Q: What are the two sequences?

A: The target is a SnoaL-like domain-containing protein from Actinomycetota: MTTSEMATVLAWHDALNAGDIDTLLRLSSDDIEIGDAHGAGQGHVALRDWAQSLGATVEAGRIYVNDGVVVVEERITSPAGESRSAASAFRVVHDHVTSVFRHDDLAAALAATELTEADLTG

The starting design is a 69-residue minibinder: MSELERRFEEHRRARRRAQREFFRRVRARNGLDPDDEGFLFLDPEDFAEYKAMSGPFDRRGRELLRLLA

Folding the sequences together gives this model.
């Protein structure tokens, strides 16, 4: 059941990149958990705060899916044009993102979620 | 409406409560408003505590989602 989860996460990324906070919140559960290497938050207030402070474009690369968990390889490009690799781990329930955690790289995200190359879509 | 769906919702509620309590406690400990709902910076010690609190919920959540699939 990878198509629905993948579509949800891709739409979530599109909303984030467009600055479309209303759509981002609609794709996210009321109790969405957000985390990265610097902190965490819970709920739509925390998500709005996090998204509005991002200031970067996030391009999706490889996508891994298993049992409601989605790991997305990401390229994050700053307004100054510098890019870096990262990866985000998502949990999707009933077509809503219930958690997102940004990891420093794909290997870290896969390790944290116990997904492997067998879970790669495509 | 199914029993598995009820168990999953109970799990989500328990996780939500634990996270709320964690954020309130850490905010208070750092001199911040415990009722604030924004994104919270966590130093390495607090982040380790966050991961320790959330780990069992992550595992339980995966188990329940597998059964519902």
């Amino acid at each position: 059941m990878t198509t629905s989860e993948m579509a949800t996460v891709l739409a979530w990324h599109d909303a984030l990149n467009a600055g479309d906070i209303d759509t981002l919140l609609r794709l996210s559960s009321d109790d969405i958990e957000i985390g990265d290497a610097h902190g965490a938050g819970q709920g739509h207030v925390a998500l709005r705060d996090w998204a509005q402070s991002l200031g970067a474009t996030v391009e999706a690369g490889r996508i891994y899916v298993n049992d409601g968990v989605v790991v997305v390889e990401e390229r994050i490009t700053s307004p100054a044009g510098e890019s870096r690799s990262a990866a985000s781990a998502f949990r999707v329930v009933h077509d809503h993102v219930t958690s997102v955690f940004r990891h420093d790289d794909l290997a870290a995200a896969l390790a944290a979620t116990e997904l492997t190359e067998a879970d790669l879509t495509g | 409406m199914s029993e598995l769906e009820r168990r999953f919702e109970e799990h989500r509620r328990a996780r939500r409560r634990a996270q709320r309590e964690f954020f309130r406690r850490v905010r208070a400990r750092n001199g911040l408003d415990p009722d604030d709902e924004g994104f919270l910076f966590l130093d390495p010690e607090d982040f380790a505590e966050y991961k320790a609190m959330s780990g069992p919920f992550d595992r339980r959540g995966r188990e329940l989602l597998r059964l519902l699939a």

Q: Where do they meet?

A: Two binder helices and their connecting loop cover a target surface that includes acidic D31, E33 and D49, basic R91, aromatic W50 and F101, and the stretch from H38 to Q42. All structures and outcomes here are a model's predictions, plausible but untested. Each round edits the binder and is compared with the parent, the best design so far, which stays unless replaced.

Q: What do Q19R, F39L and L42Y do together?

A: Q19 hydrogen-bonds to target E33 and Q42, F39 lies against target I34, G39, A40 and W50, and L42 pairs backbones with target H38. The combination is predicted to be damaging. No reliable binding position emerges, and no single edit can be blamed.

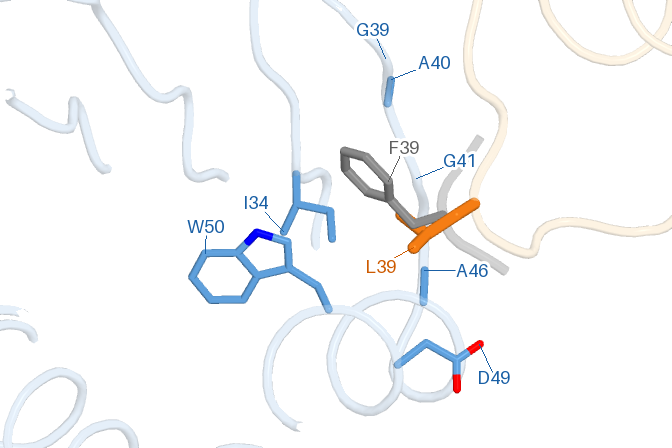
F39L is shown by target I34, A40 and W50, with the old side chain gray, the new one orange and target residues blue. Dashes in these pictures mark polar contacts in a single prediction; a bond that most other predictions lack is treated as absent in the text.

Q: And E37P?

A: In the loop, E37 touches target V45 and makes a backbone hydrogen bond with target A46. The variant is less likely to bind, by the model. Its placement is uncertain, perhaps because proline restricts the backbone and lacks an amide hydrogen.

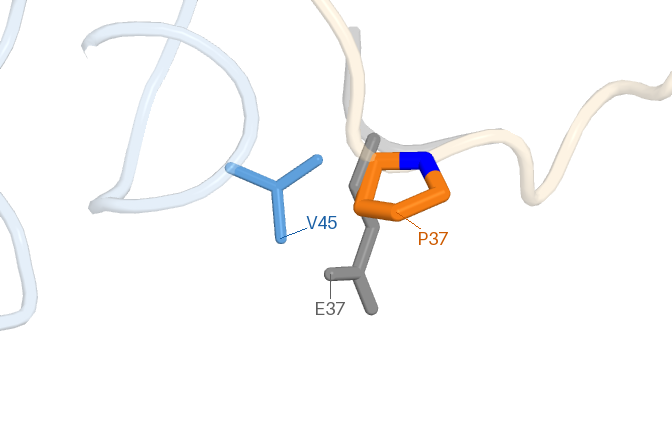
E37P is shown beside target V45.

Q: What about G38D, next door?

A: G38 only grazes target V45, A46 and D49. This edit is expected to reduce affinity. The binder finds no clear position; the loop may need glycine's flexibility or small size.

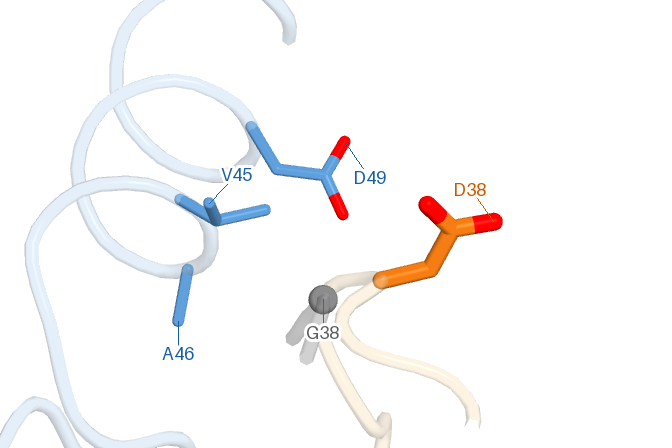
G38D is overlaid on the parent near target V45, A46 and D49.

Q: How does L40R fare?

A: L40 bonds to target A40 through its backbone. Arginine here is predicted to be damaging. The complex becomes ill-defined, suggesting that leucine's side chain helps shape the loop.

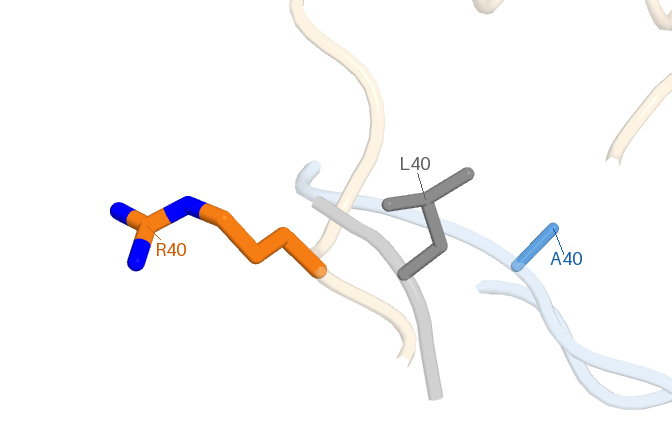
L40R is overlaid on the parent beside target A40.

Q: What happens with R12G, R15K and F23Q?

A: In the first helix, R12 and R15 form salt bridges with target D31 and E33, while F23 covers target A40, G41 and Q42. Together the edits are expected to reduce affinity. No dependable arrangement remains, possibly because charge pairing and nonpolar packing suffer at once.

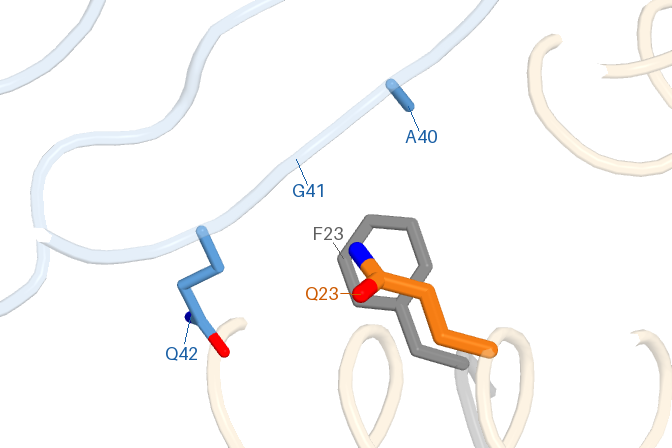
F23Q is shown with target A40, G41 and Q42.

Q: And G61T?

A: G61, in the second helix, has no lasting target contact. The edit is predicted to be highly advantageous, and this design becomes the parent. T61 rests against target R91, though binder D58 now lies near the like-charged target E33. Threonine probably fills empty space and may steady the helix.

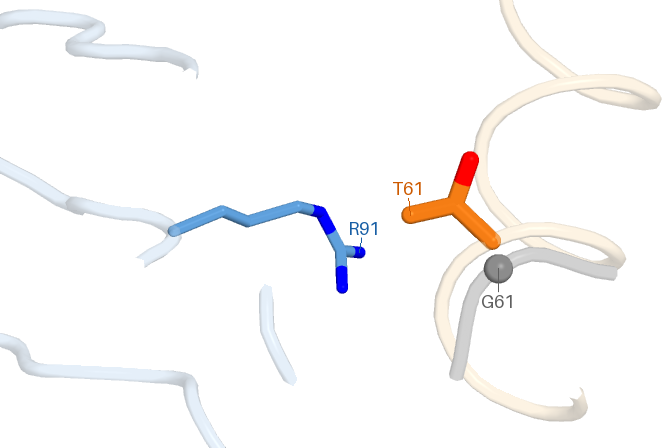
G61T is shown beside target R91.

Q: What does F47A do?

A: F47, in the second helix, leans on target G39 and F101. By the model, binding is less likely with alanine. A47 makes no steady contact, and a regained hydrogen bond from binder Q19 to target Q42 apparently cannot replace the ring's packing.

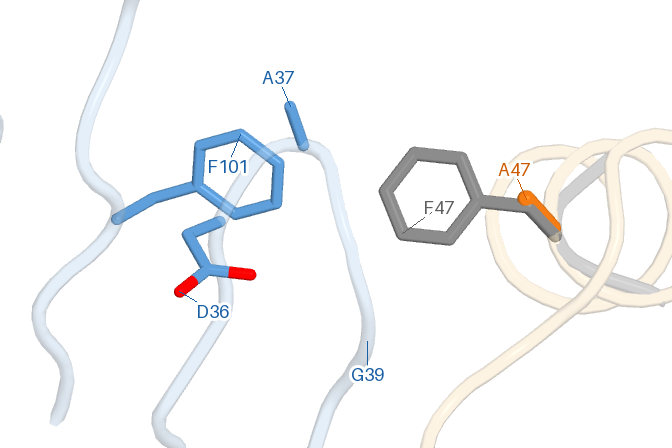
F47A is shown with target D36, A37, G39 and F101.

Q: How about F39W, L40R and L65A?

A: F39 sits against target I34 and W50, L40 pairs with target A40, and L65 brushes target D67, R91 and V93. A large reduction in affinity is expected. The binder has no convincing placement. L40R is already unfavorable alone, so tryptophan's share is unclear.

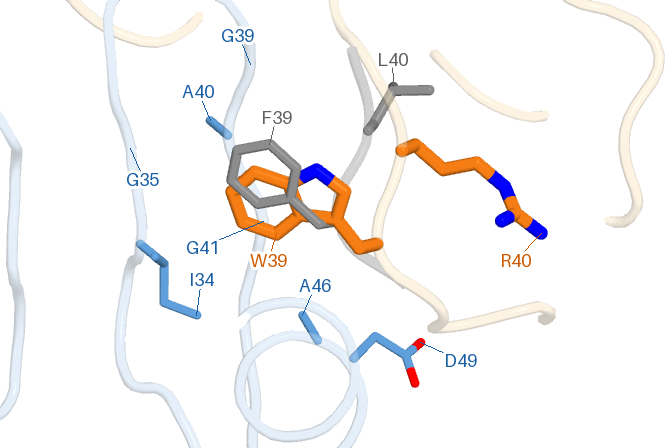
F39W and L40R are shown near target I34, A40 and D49.

Q: And F39P?

A: Besides its ring contacts, F39 hydrogen-bonds to target D49 through its backbone. Proline is predicted to be severely damaging. No clear complex forms, plausibly because both the ring and the backbone amide hydrogen are gone.

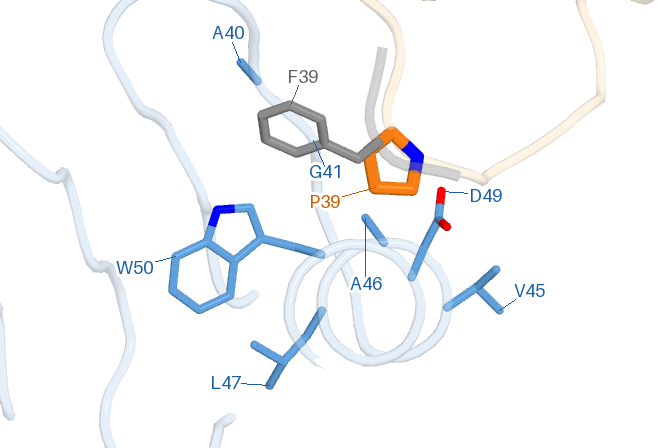
F39P is overlaid on the parent near target A40, D49 and W50.

Q: What comes of R62T?

A: R62 holds its positive charge close to target R91. The edit is expected to enhance affinity and joins the parent. T62 hydrogen-bonds to that arginine, probably turning repulsion into attraction. Binder R16, K51 and L65 also gain contacts with target Q42, F101 and G68, respectively.

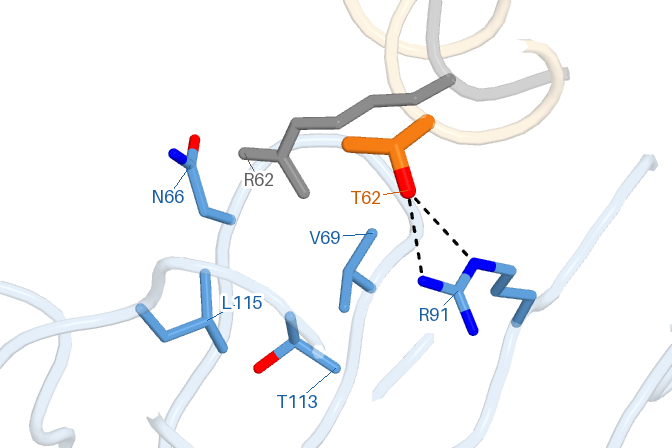
R62T is shown with target N66, V69 and R91.

Q: And F41E?

A: F41, in the loop, rests on target H38. Glutamate is predicted to be tolerated, with little change, and the parent stays. E41 just skims target H38 and G39, and binder K51 leaves target F101. Those contacts seem dispensable.

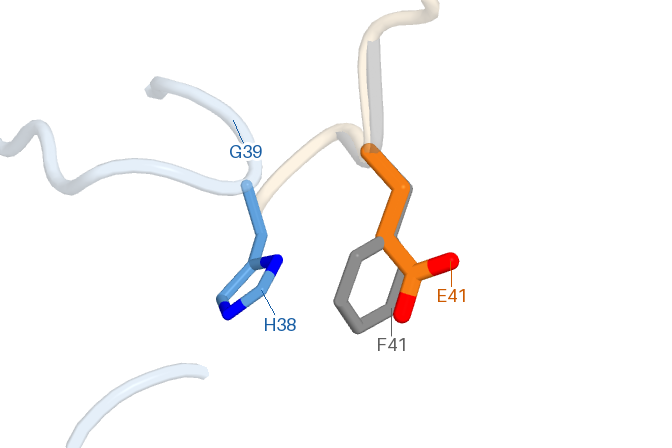
F41E is shown beside target H38 and G39.

Q: What about R16L, K51L and D58M?

A: R16 touches target D31 and Q42, K51 touches target F101, and D58 lies against target R91, near target E33. This variant is much less likely to bind, by the model. The new side chains keep that packing, and binder S54 gains a hydrogen bond to target E33, but binder Q19 and T61 lose their packing on target Q42 and R91. Three greasy replacements may suit this largely polar surface poorly, though the contacts hardly explain so large a drop.

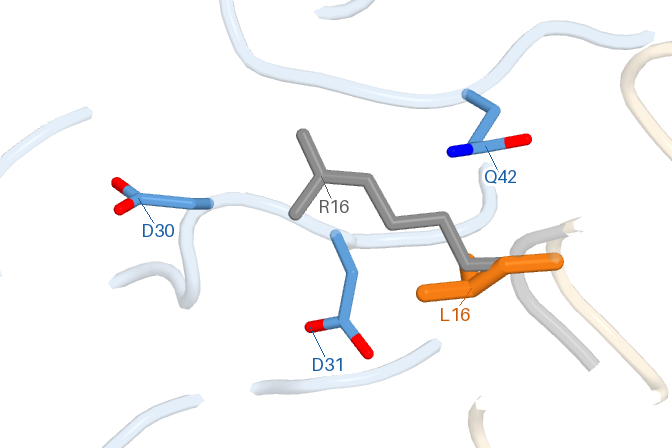
R16L is shown with target D30, D31 and Q42.

Q: What does F39G do?

A: F39 nestles among target I34, G39, A40 and W50. The edit is expected to reduce affinity sharply. The binder's position is unresolved. Glycine, unlike proline, keeps the amide hydrogen, so the missing ring is the likely common cause.

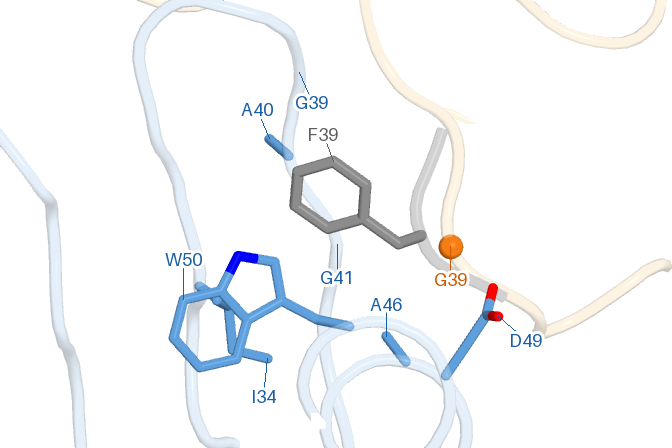
F39G is overlaid on the parent near target I34, A40 and W50.

Q: And F23M, F39L and L40F together?

A: All three original residues meet target A40: F23 and F39 by packing, L40 through its backbone. The set is predicted to be very damaging. No trustworthy placement survives, consistent with a need for F39, although the edits are not separated here.

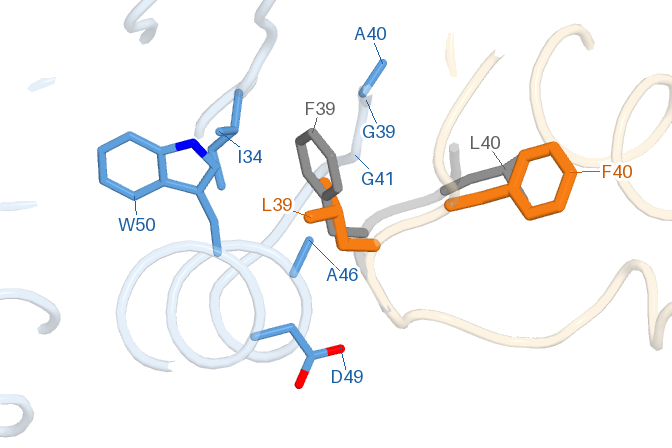
F39L and L40F are shown near target I34, A40 and W50.

Q: What about L40F alone?

A: The parent's L40 has its backbone bond to target A40. By the model, this variant is less likely to bind. F40 keeps the bond, so the contacts offer no explanation. As with arginine, a larger side chain may fit the loop poorly.

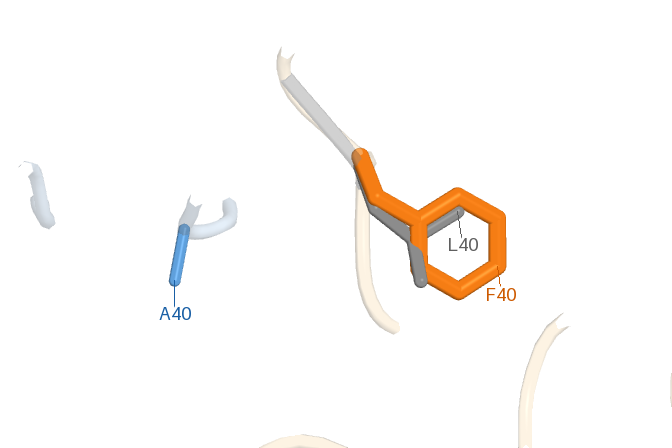
L40F is shown beside target A40.

Q: How do R7Q, R16Q and Q19D fare?

A: R7 has no steady target contact, R16 touches target D31 and Q42, and Q19 hydrogen-bonds to target E33 while touching target Q42. The trio is predicted to be advantageous, and all three edits enter the parent. Q7 stays clear of the target, Q16 keeps both contacts, and D19 hydrogen-bonds to target Q42, albeit near the like-charged target E33. Binder D58 no longer crowds that glutamate, while binder K51 and L65 each lose a contact. The new bond and eased repulsion may help, but no edit can be credited alone.

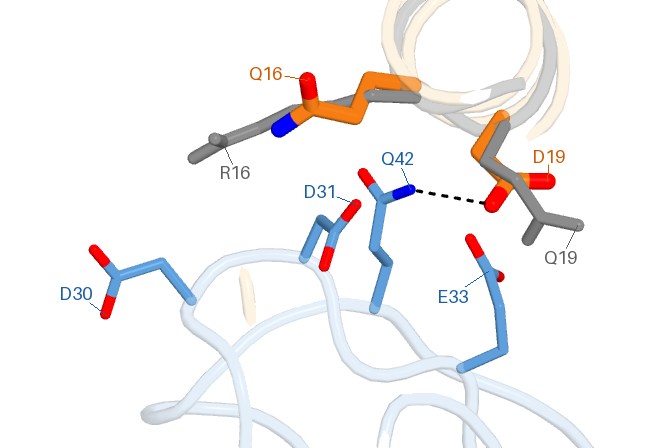
Q19D and R16Q are shown with target D31, E33 and Q42.

Q: And F23V, G38K and A69Q?

A: F23 covers target A40 and G41, G38 grazes target V45, A46 and D49, and A69 touches target D67. Affinity is expected to fall steeply. K38 reaches target D49 and Q69 keeps its contact, but V23 scarcely meets target A40 and binder D19 loses its bond to target Q42. New contacts from binder D58 and L65 apparently cannot offset losing the ring, the glycine or both.

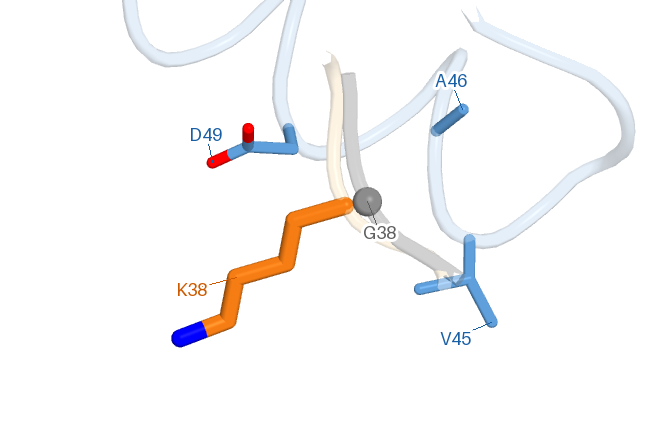
G38K is shown with target V45, A46 and D49.

Q: What happens with R12L?

A: R12 forms a salt bridge with target D31. Leucine is predicted to be damaging. L12 hardly reaches that aspartate, and binder Q16 slips off target Q42. The lost charge pair probably outweighs extra packing by binder K51, T62 and L65.

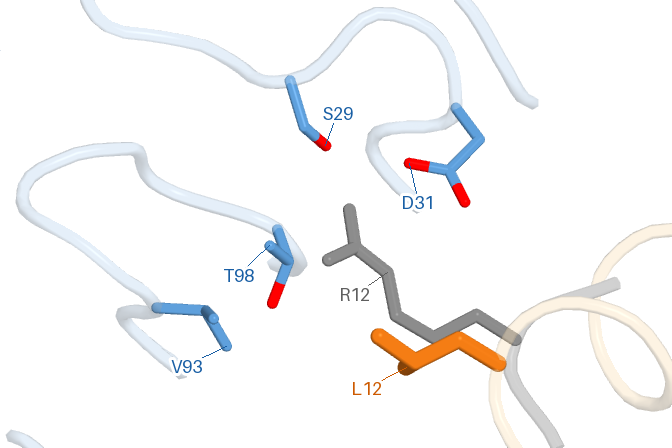
R12L is shown with target S29, D31, V93 and T98.

Q: Which design is best overall, and what does this target want?

A: The best carries R7Q, R16Q, Q19D, G61T and R62T, and is much more likely to bind than the start, by the model: MSELERQFEEHRRARQRADREFFRRVRARNGLDPDDEGFLFLDPEDFAEYKAMSGPFDRRTTELLRLLA

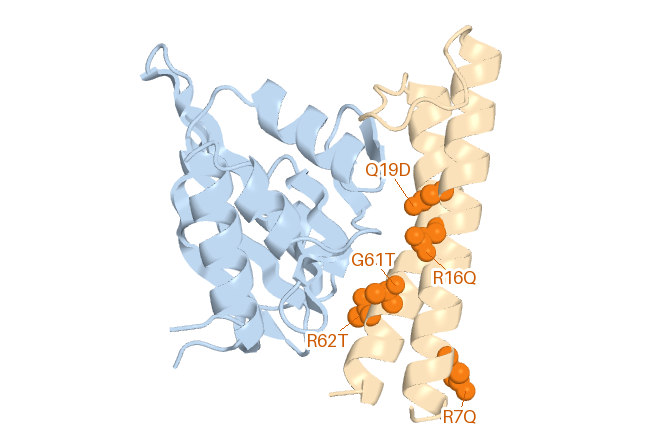
The final complex shows the target in pale blue, the binder in pale orange and the changed side chains as orange spheres.

A: The predictions favor a loop that pairs backbones with target H38, A40 and A46, with phenylalanine at binder position 39 against target I34 and W50, glycine at 38 and leucine at 40. Binder position 41 can accept glutamate.

In the binder's helices, they favor phenylalanine at 47 against target F101, arginine at 12 for target D31, and small, neutral threonines at 61 and 62 beside target R91. Binder R15, D19 and F23 also hold the interface, though they are only tested alongside other edits.

The predictions argue against proline at binder positions 37 and 39, stripping the rings from 39 or 47, enlarging 38 or 40, and placing a positive charge at 62 next to target R91.